The target is a bacterial RidA family protein: MAPAHIVSHNPATVHPPAGGYCMGLELKQHRRLLFISGQVPERPDGTVPEGFEAQCEQAWRNVKEVLASAGLGVEHLVKVNTFLTDRAQLVTNRTIRRAALGDHQPALTVIVAETVNGKWLLEIEAIAAE

The starting binder is a nanobody, numbered sequentially along its chain: QLQLVESGGGLVQAGGSLRLSCTASGSADDMGWFRQGPGKEREFVAVIDNSSGNPYYVDSVKGRFTISRDNAKNTLYLQMNSLKSEDTAVYYCAADKYSSDKGAYWGKGTRVTVSS

This is the structural model for those sequences.
């Protein structure tokens, strides 16, 4: 199985990324796309961990489970959108994301927004390709 | 490549204390601790933000653990007080370098066992 033909673009005319992501990620050839619905920080039984850090780890675990159901891993992620609920979460979000992605550097968006359930301190949606 | 070496793990009774150290081979941006308990996935424990120096903790360790860092020695510390059996884990040091096209750097871990 060949990986997707992806090319990172970090042109010098745009402020360079701070690591852990690229400014553009181009798919030149791919066999399939997987669109991953926003993963809320629920465990399989519907319970939600206490605190942002545990929720962030749960949301990433959920992303990885959806990837695995398609036979994919985090190295197949091409775009990740993270919706935080508080600016104070930025440092721990970055730390946990880097741990989850390893050496992989997808295109990335992080913003602060409200989630539809006040218990959810974040949500992560993504696109993967092969 | 940034290398990280942890030390300070061991066997301790519940209610006791340990201090973990992590020495980096060079400067790093953020540095932090993760842990992996028996049969569990690795989980976040604490991080210290390089720019502000502010610490951040998972809720289960707040008030008991203190993260700190000595940039002159490239060394990260985790003071663990009031230890509980659920703190039993291999503790891993992690560090980021924003200028690197690599992900986070990891140490090999140091084992902490909390006996009741």
């Amino acid at each position: 199985m060949a990986p997707a033909h992806i090319v990172s673009h970090n042109p010098a005319t745009v402020h360079p990324p701070a690591g852990g992501y690229c400014m553009g990620l181009e798919l030149k050839q791919h066999r399939r796309l997987l669109f991953i619905s926003g993963q809320v920080p629920e465990r399989p039984d519907g319970t939600v961990p206490e605190g942002f850090e545990a929720q962030c780890e749960q949301a990433w675990r959920n992303v990885k489970e959806v990837l695995a159901s398609a036979g994919l891993g985090v190295e197949h992620l091409v775009k990740v959108n993270t919706f935080l609920t508080d600016r104070a979460q930025l440092v721990t979000n970055r730390t946990i994301r880097r741990a989850a992605l390893g050496d992989h550097q997808p295109a990335l968006t992080v913003i602060v927004a409200e989630t539809v359930n006040g218990k959810w301190l974040l949500e992560i949606e993504a696109i993967a390709a092969e | 490549q940034l290398q990280l070496v942890e030390s300070g793990g061991g066997l301790v009774q519940a209610g006791g204390s340990l201090r973990l150290s992590c020495t980096a081979s060079g400067s790093a941006d953020d540095m932090g601790w993760f842990r992996q308990g028996p049969g569990k996935e690795r989980e976040f424990v604490a991080v210290i933000d390089n720019s502000s120096g502010n610490p951040y903790y998972v809720d289960s360790v707040k008030g008991r653990f203190t993260i700190s860092r000595d940039n002159a020695k490239n060394t990260l510390y985790l003071q663990m007080n009031s230890l509980k059996s659920e703190d039993t884990a291999v503790y891993y040091c992690a560090a980021d370098k924003y200028s690197s096209d690599k992900g986070a750097y990891w140490g090999k871990g140091t084992r902490v066992t909390v006996s009741s």

All structures and binding effects described here are computed predictions, and none has been measured at the bench.

For the design that changes binder aspartate 30 to arginine, predicted affinity falls far below that of the starting nanobody, which is the initial reference. Asp30 forms a salt bridge with target Arg94, whereas the variant has no reliable placement on the target. Setting one positive charge against another probably turns attraction into repulsion.

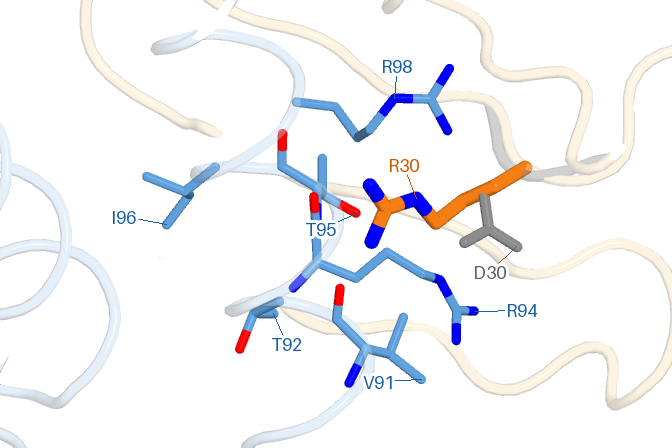
Aspartate 30 to arginine on the reference pose, with the old side chain gray, the new one orange and target residues, including Arg94 and Arg98, blue. Only one of the repeated predictions is pictured each time, with dashes for its possible hydrogen bonds; a bond that most other predictions lack is treated as absent in the text.

The binder bearing aspartate 96 to glutamate and serine 100 to asparagine is predicted to stick far worse than the reference. Asp96 lies against target Arg98 in a salt bridge, while Ser100 only grazes target Gln105. The variant's binding mode is uncertain. Glutamate keeps the charge but may be too long, though either substitution could be responsible.

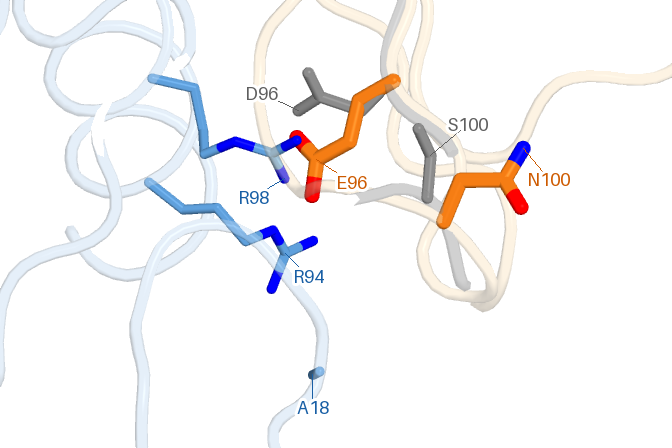
Aspartate 96 to glutamate and serine 100 to asparagine on the reference pose, with target Ala18, Arg94 and Arg98.

With binder serine 100 changed to tryptophan, modelled binding deteriorates sharply. Serine makes only marginal contact with target Gln105, yet the variant finds no convincing fit. The contacts do not explain this; perhaps the binder's loop cannot accommodate so large a ring.

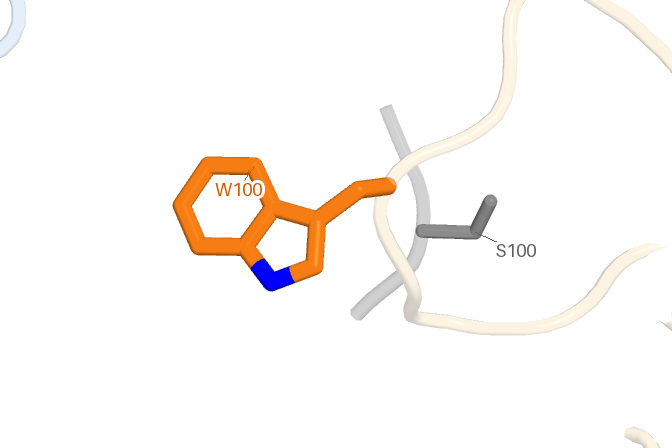
Serine 100 to tryptophan on the reference pose, with no target residue near enough to draw.

The prediction for binder aspartate 49 to valine with alanine 104 to glutamine is severely impaired binding. Asp49 rests against target Val91 and pairs with target Arg94, while Ala104 brushes target Arg98 and Gly102. The new contacts cannot be assigned. Valine's inability to form the salt bridge is a plausible cause, but glutamine may contribute too.

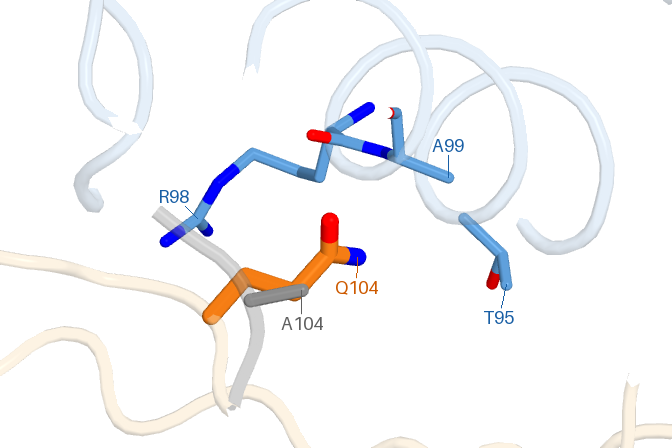
Alanine 104 to glutamine on the reference pose, with target Thr95, Arg98 and Ala99.

Changing aspartate 101 to threonine tightens the binder's predicted grip. Asp101 only skims target Asp103 and Gln105, whereas Thr101 makes a backbone hydrogen bond with that glutamine. The new bond may help, as may removing a negative charge near the target's aspartate. This design becomes the reference.

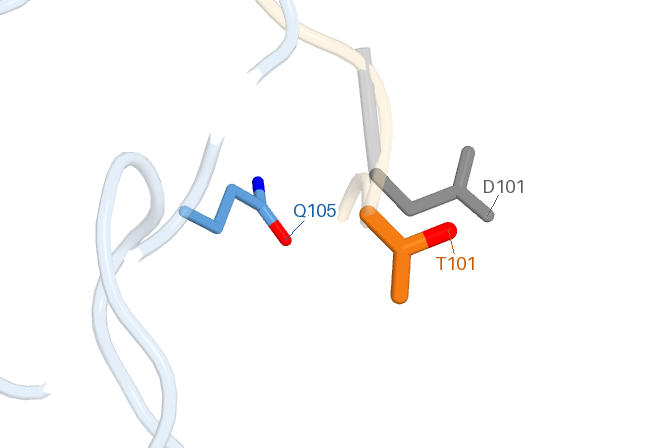
Aspartate 101 to threonine beside target Gln105.

The binder with aspartate 96 to glycine and lysine 102 to glutamine loses much of its predicted affinity. Both original residues engage target Arg98, Asp96 through close contact and a salt bridge, Lys102 through a backbone hydrogen bond. No dependable complex emerges for the variant. Glycine removes the acid and may slacken the loop, although its effect is not separated from glutamine's.

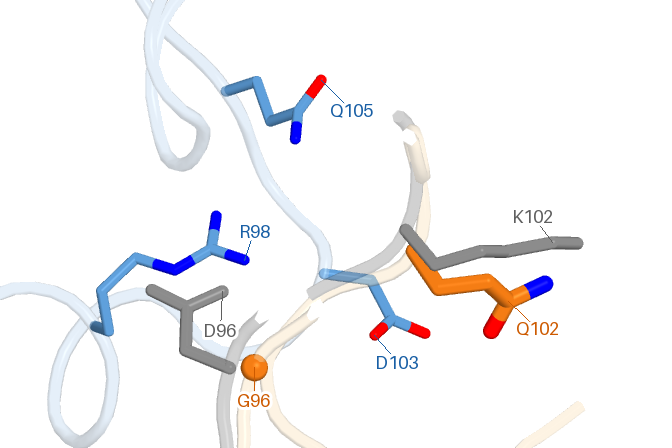
Aspartate 96 to glycine and lysine 102 to glutamine on the reference pose, with target Arg98, Asp103 and Gln105.

For binder tyrosine 56 to tryptophan, computed affinity drops steeply relative to the reference. Tyr56 lies against Val91 and Thr92 on a target helix, and the variant's position is unresolved. Aromatic character alone seems insufficient, possibly because the double ring is too broad for this surface.

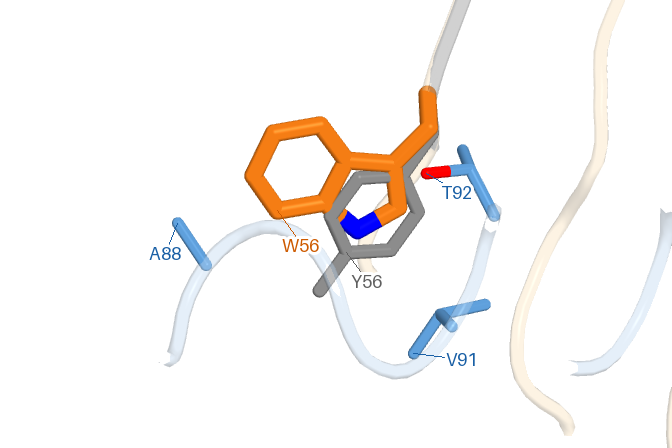
Tyrosine 56 to tryptophan on the reference pose, with target Ala88, Val91 and Thr92.

A binder carrying tyrosine 98 to glycine and serine 100 to asparagine is expected to hold the target far less well. Tyr98 contacts target Ala18 and Arg94, hydrogen bonds to that arginine, and shares a backbone-to-backbone hydrogen bond with target Gly19. Ser100 hardly reaches target Gln105. The variant's contacts are uncertain. Losing the ring is a likely cause, but Asn100 also appears in an earlier poor design and cannot be cleared.

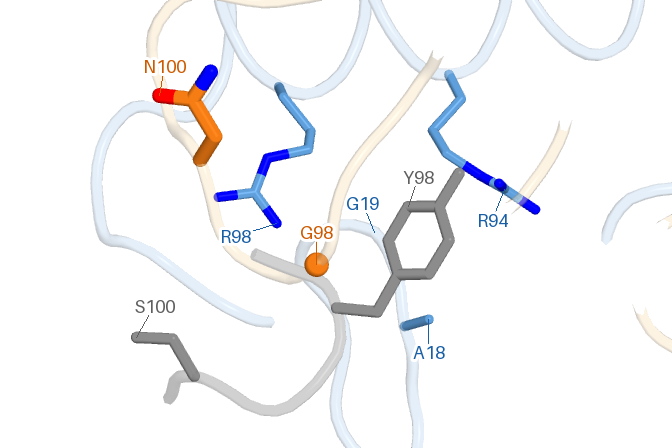
Tyrosine 98 to glycine and serine 100 to asparagine, with target Ala18, Gly19, Arg94 and Arg98.

When binder lysine 97 changes to tyrosine, predicted binding worsens greatly. Lys97 has only glancing contact with target Arg98, too little to explain why the variant lacks a credible placement. A rigid ring in place of a flexible chain might disturb its binder neighbours, Asp96 and Tyr98.

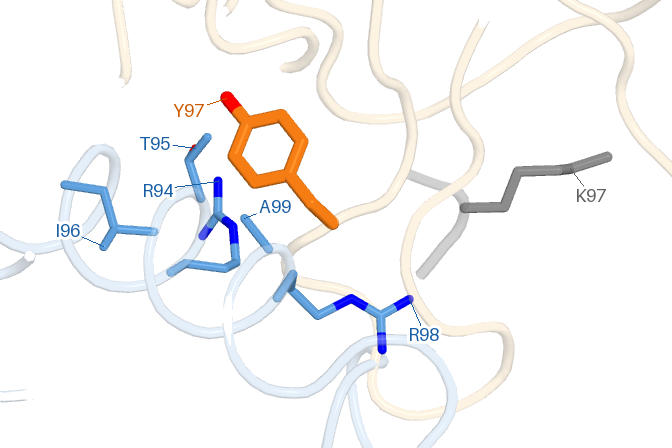
Lysine 97 to tyrosine on the reference pose, with target Arg94, Thr95, Arg98 and Ala99.

The computed result for binder tyrosine 98 to glutamate is much weaker binding. Tyrosine's contacts with target Ala18, Gly19 and Arg94 give way to an ill-defined complex. An acid might seem suited to the nearby arginines, but this result, like the glycine design, suggests that the site needs the ring's broad surface.

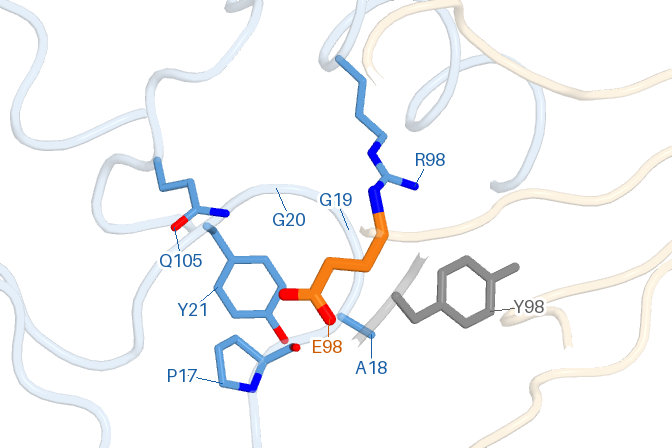
Tyrosine 98 to glutamate, with target Pro17 through Tyr21, Arg98 and Gln105.

The binder is next altered by alanine 104 to tyrosine, and its modelled grip loosens drastically. Alanine only just reaches target Arg98 and Gly102, and the tyrosine variant settles into no clear orientation. Any space beside the target helix may be too small for a long, rigid ring.

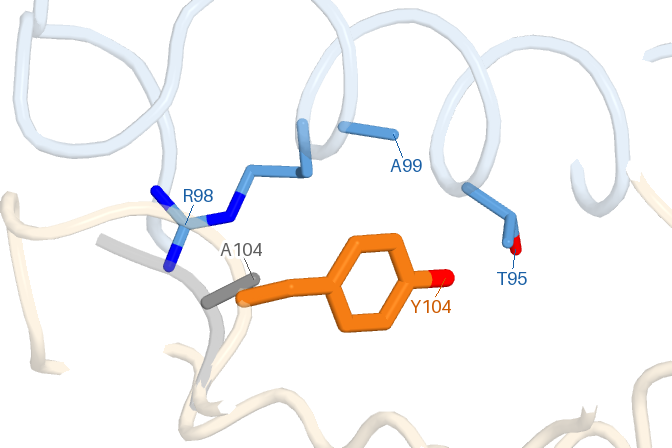
Alanine 104 to tyrosine on the reference pose, with target Thr95, Arg98 and Ala99.

The alanine 104 to leucine variant of the binder gains a great deal of predicted affinity. Where alanine scarcely meets the target, leucine nestles against its Arg98 and Ala99. Elsewhere, binder Val58 gains contact with target Glu53 and binder Lys97 a backbone hydrogen bond with target Arg98, while binder Asp49 loses its salt bridge to target Arg94. A medium-sized hydrophobic side chain appears to suit a site where alanine is too short, tyrosine too bulky and glutamine possibly too polar. This design, with Thr101 and Leu104, becomes the reference.

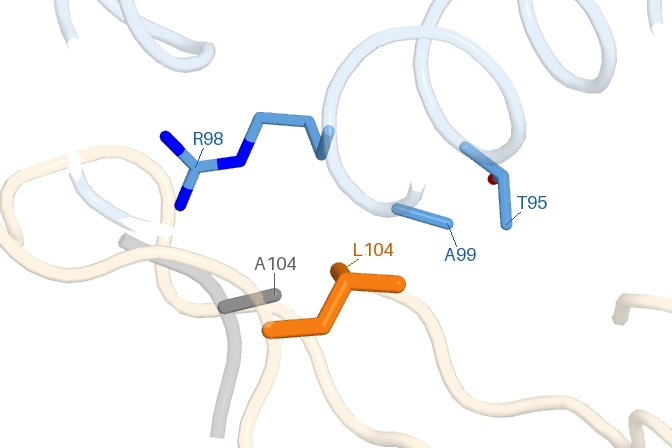
Alanine 104 to leucine, with target Thr95, Arg98 and Ala99.

For binder lysine 102 to arginine, predicted affinity stays about level with the reference. Both residues make a backbone hydrogen bond with target Arg98, and both are long and positive, which probably explains the tolerance. The reference keeps lysine.

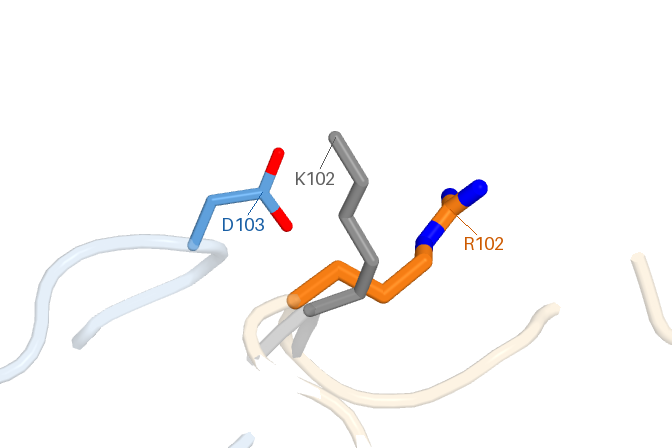
Lysine 102 to arginine beside target Asp103.

The binder bearing aspartate 96 to lysine is predicted to bind far more weakly than the reference. The acid that lies against target Arg98 and pairs with it becomes a like charge, and no trustworthy arrangement results. This single substitution supports the inference that Asp96 matters in its own right, with the earlier glutamate design hinting that length counts as well as charge.

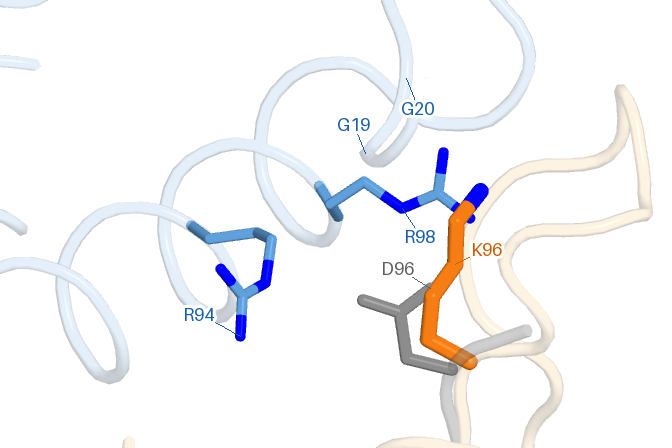
Aspartate 96 to lysine on the reference pose, with target Gly19, Gly20, Arg94 and Arg98.

With binder serine 100 to histidine and leucine 104 to alanine, computed binding deteriorates badly. Ser100 lightly touches target Arg98 and Gln105, while Leu104 sits against target Arg98 and Ala99. Neither replacement can be placed with confidence. Alanine undoes a large modelled gain and likely accounts for some of the loss; histidine's share is unknown.

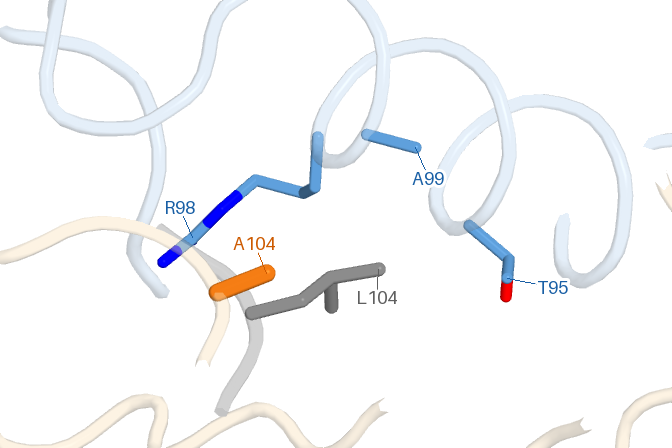
Leucine 104 to alanine, with target Thr95, Arg98 and Ala99.

The prediction for binder aspartate 30 to phenylalanine with leucine 104 to tyrosine is heavily impaired binding. The pair removes an acid that bridges to target Arg94 and the leucine that meets target Arg98 and Ala99, leaving the complex poorly defined. Both are suspect, since arginine at binder position 30 and tyrosine at 104 each fare poorly alone.

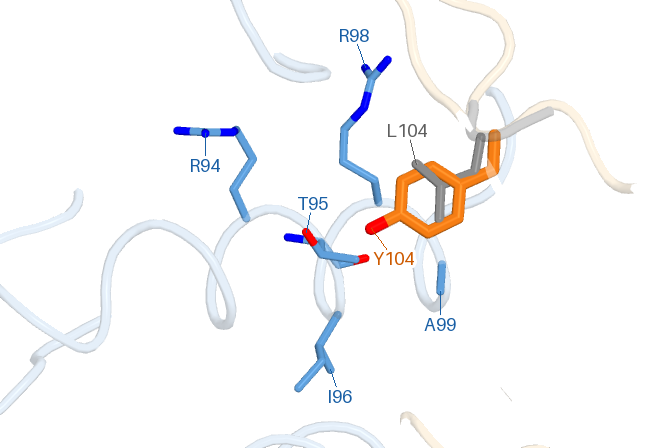
Leucine 104 to tyrosine on the reference pose, with target Arg94, Thr95, Arg98 and Ala99.

Changing asparagine 50 to glycine and threonine 101 to asparagine strengthens the binder's predicted hold. Position 50 has no lasting target contact before or after. Thr101 in this reference only grazes target Asp103 and Gln105, as does Asn101. Elsewhere, binder Asp49 regains its salt bridge with target Arg94, and binder Lys97 loses its backbone hydrogen bond with target Arg98. Direct contacts do not explain the gain. Glycine might let neighbouring Asp49 reposition, but neither substitution is tested alone. Both are carried forward.

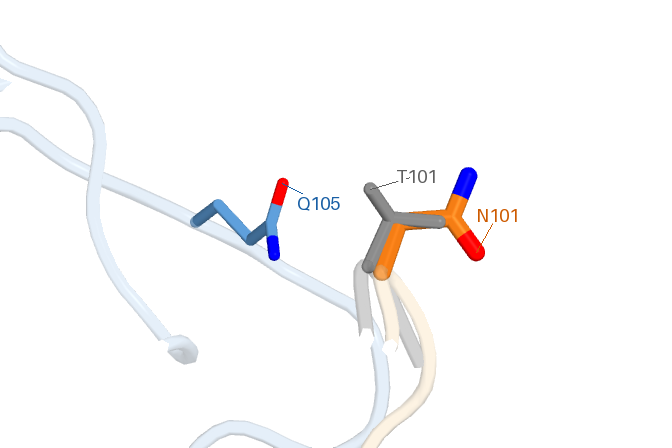
Threonine 101 to asparagine beside target Gln105.

This last design is the best overall, differing from the start by Gly50, Asn101 and Leu104, with far better predicted binding and a confidently modelled interface: QLQLVESGGGLVQAGGSLRLSCTASGSADDMGWFRQGPGKEREFVAVIDGSSGNPYYVDSVKGRFTISRDNAKNTLYLQMNSLKSEDTAVYYCAADKYSSNKGLYWGKGTRVTVSS

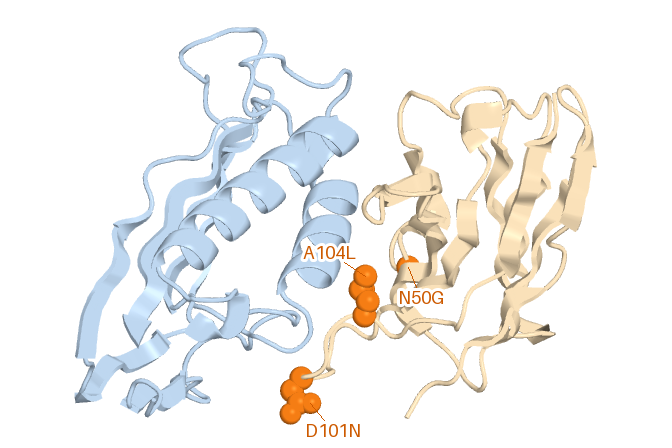
The final complex, with the target pale blue, the binder pale orange and side chains that differ from the start as orange spheres.

The predictions favor a binder that meets the target's helical Arg94 and Arg98 with short acids: Asp30 and Asp49 for the first, Asp96 for the second. They also favor tyrosine at binder position 98, spanning target Arg94 and the Gly19 loop. Aromatic and hydrophobic binder residues cover the rest of the helix, with Tyr56 on target Val91 and Thr92, and Leu104, the source of the largest modelled gain, on target Arg98 and Ala99. Binder Phe34, Phe44 and Trp106 extend that cover, and binder Glu41 pairs with target Arg61, though none of these four is varied.

At the edge of the interface, the predictions favor serine at binder position 100 and a neutral polar residue at 101, retain lysine at 97, and accept lysine or arginine at 102. Glycine at 50 is supported only alongside Asn101. They argue against positive charge at binder positions 30 and 96, against removing the ring at 98, against enlarging the ring at 56, and against bulky aromatics at 97, 100 and 104.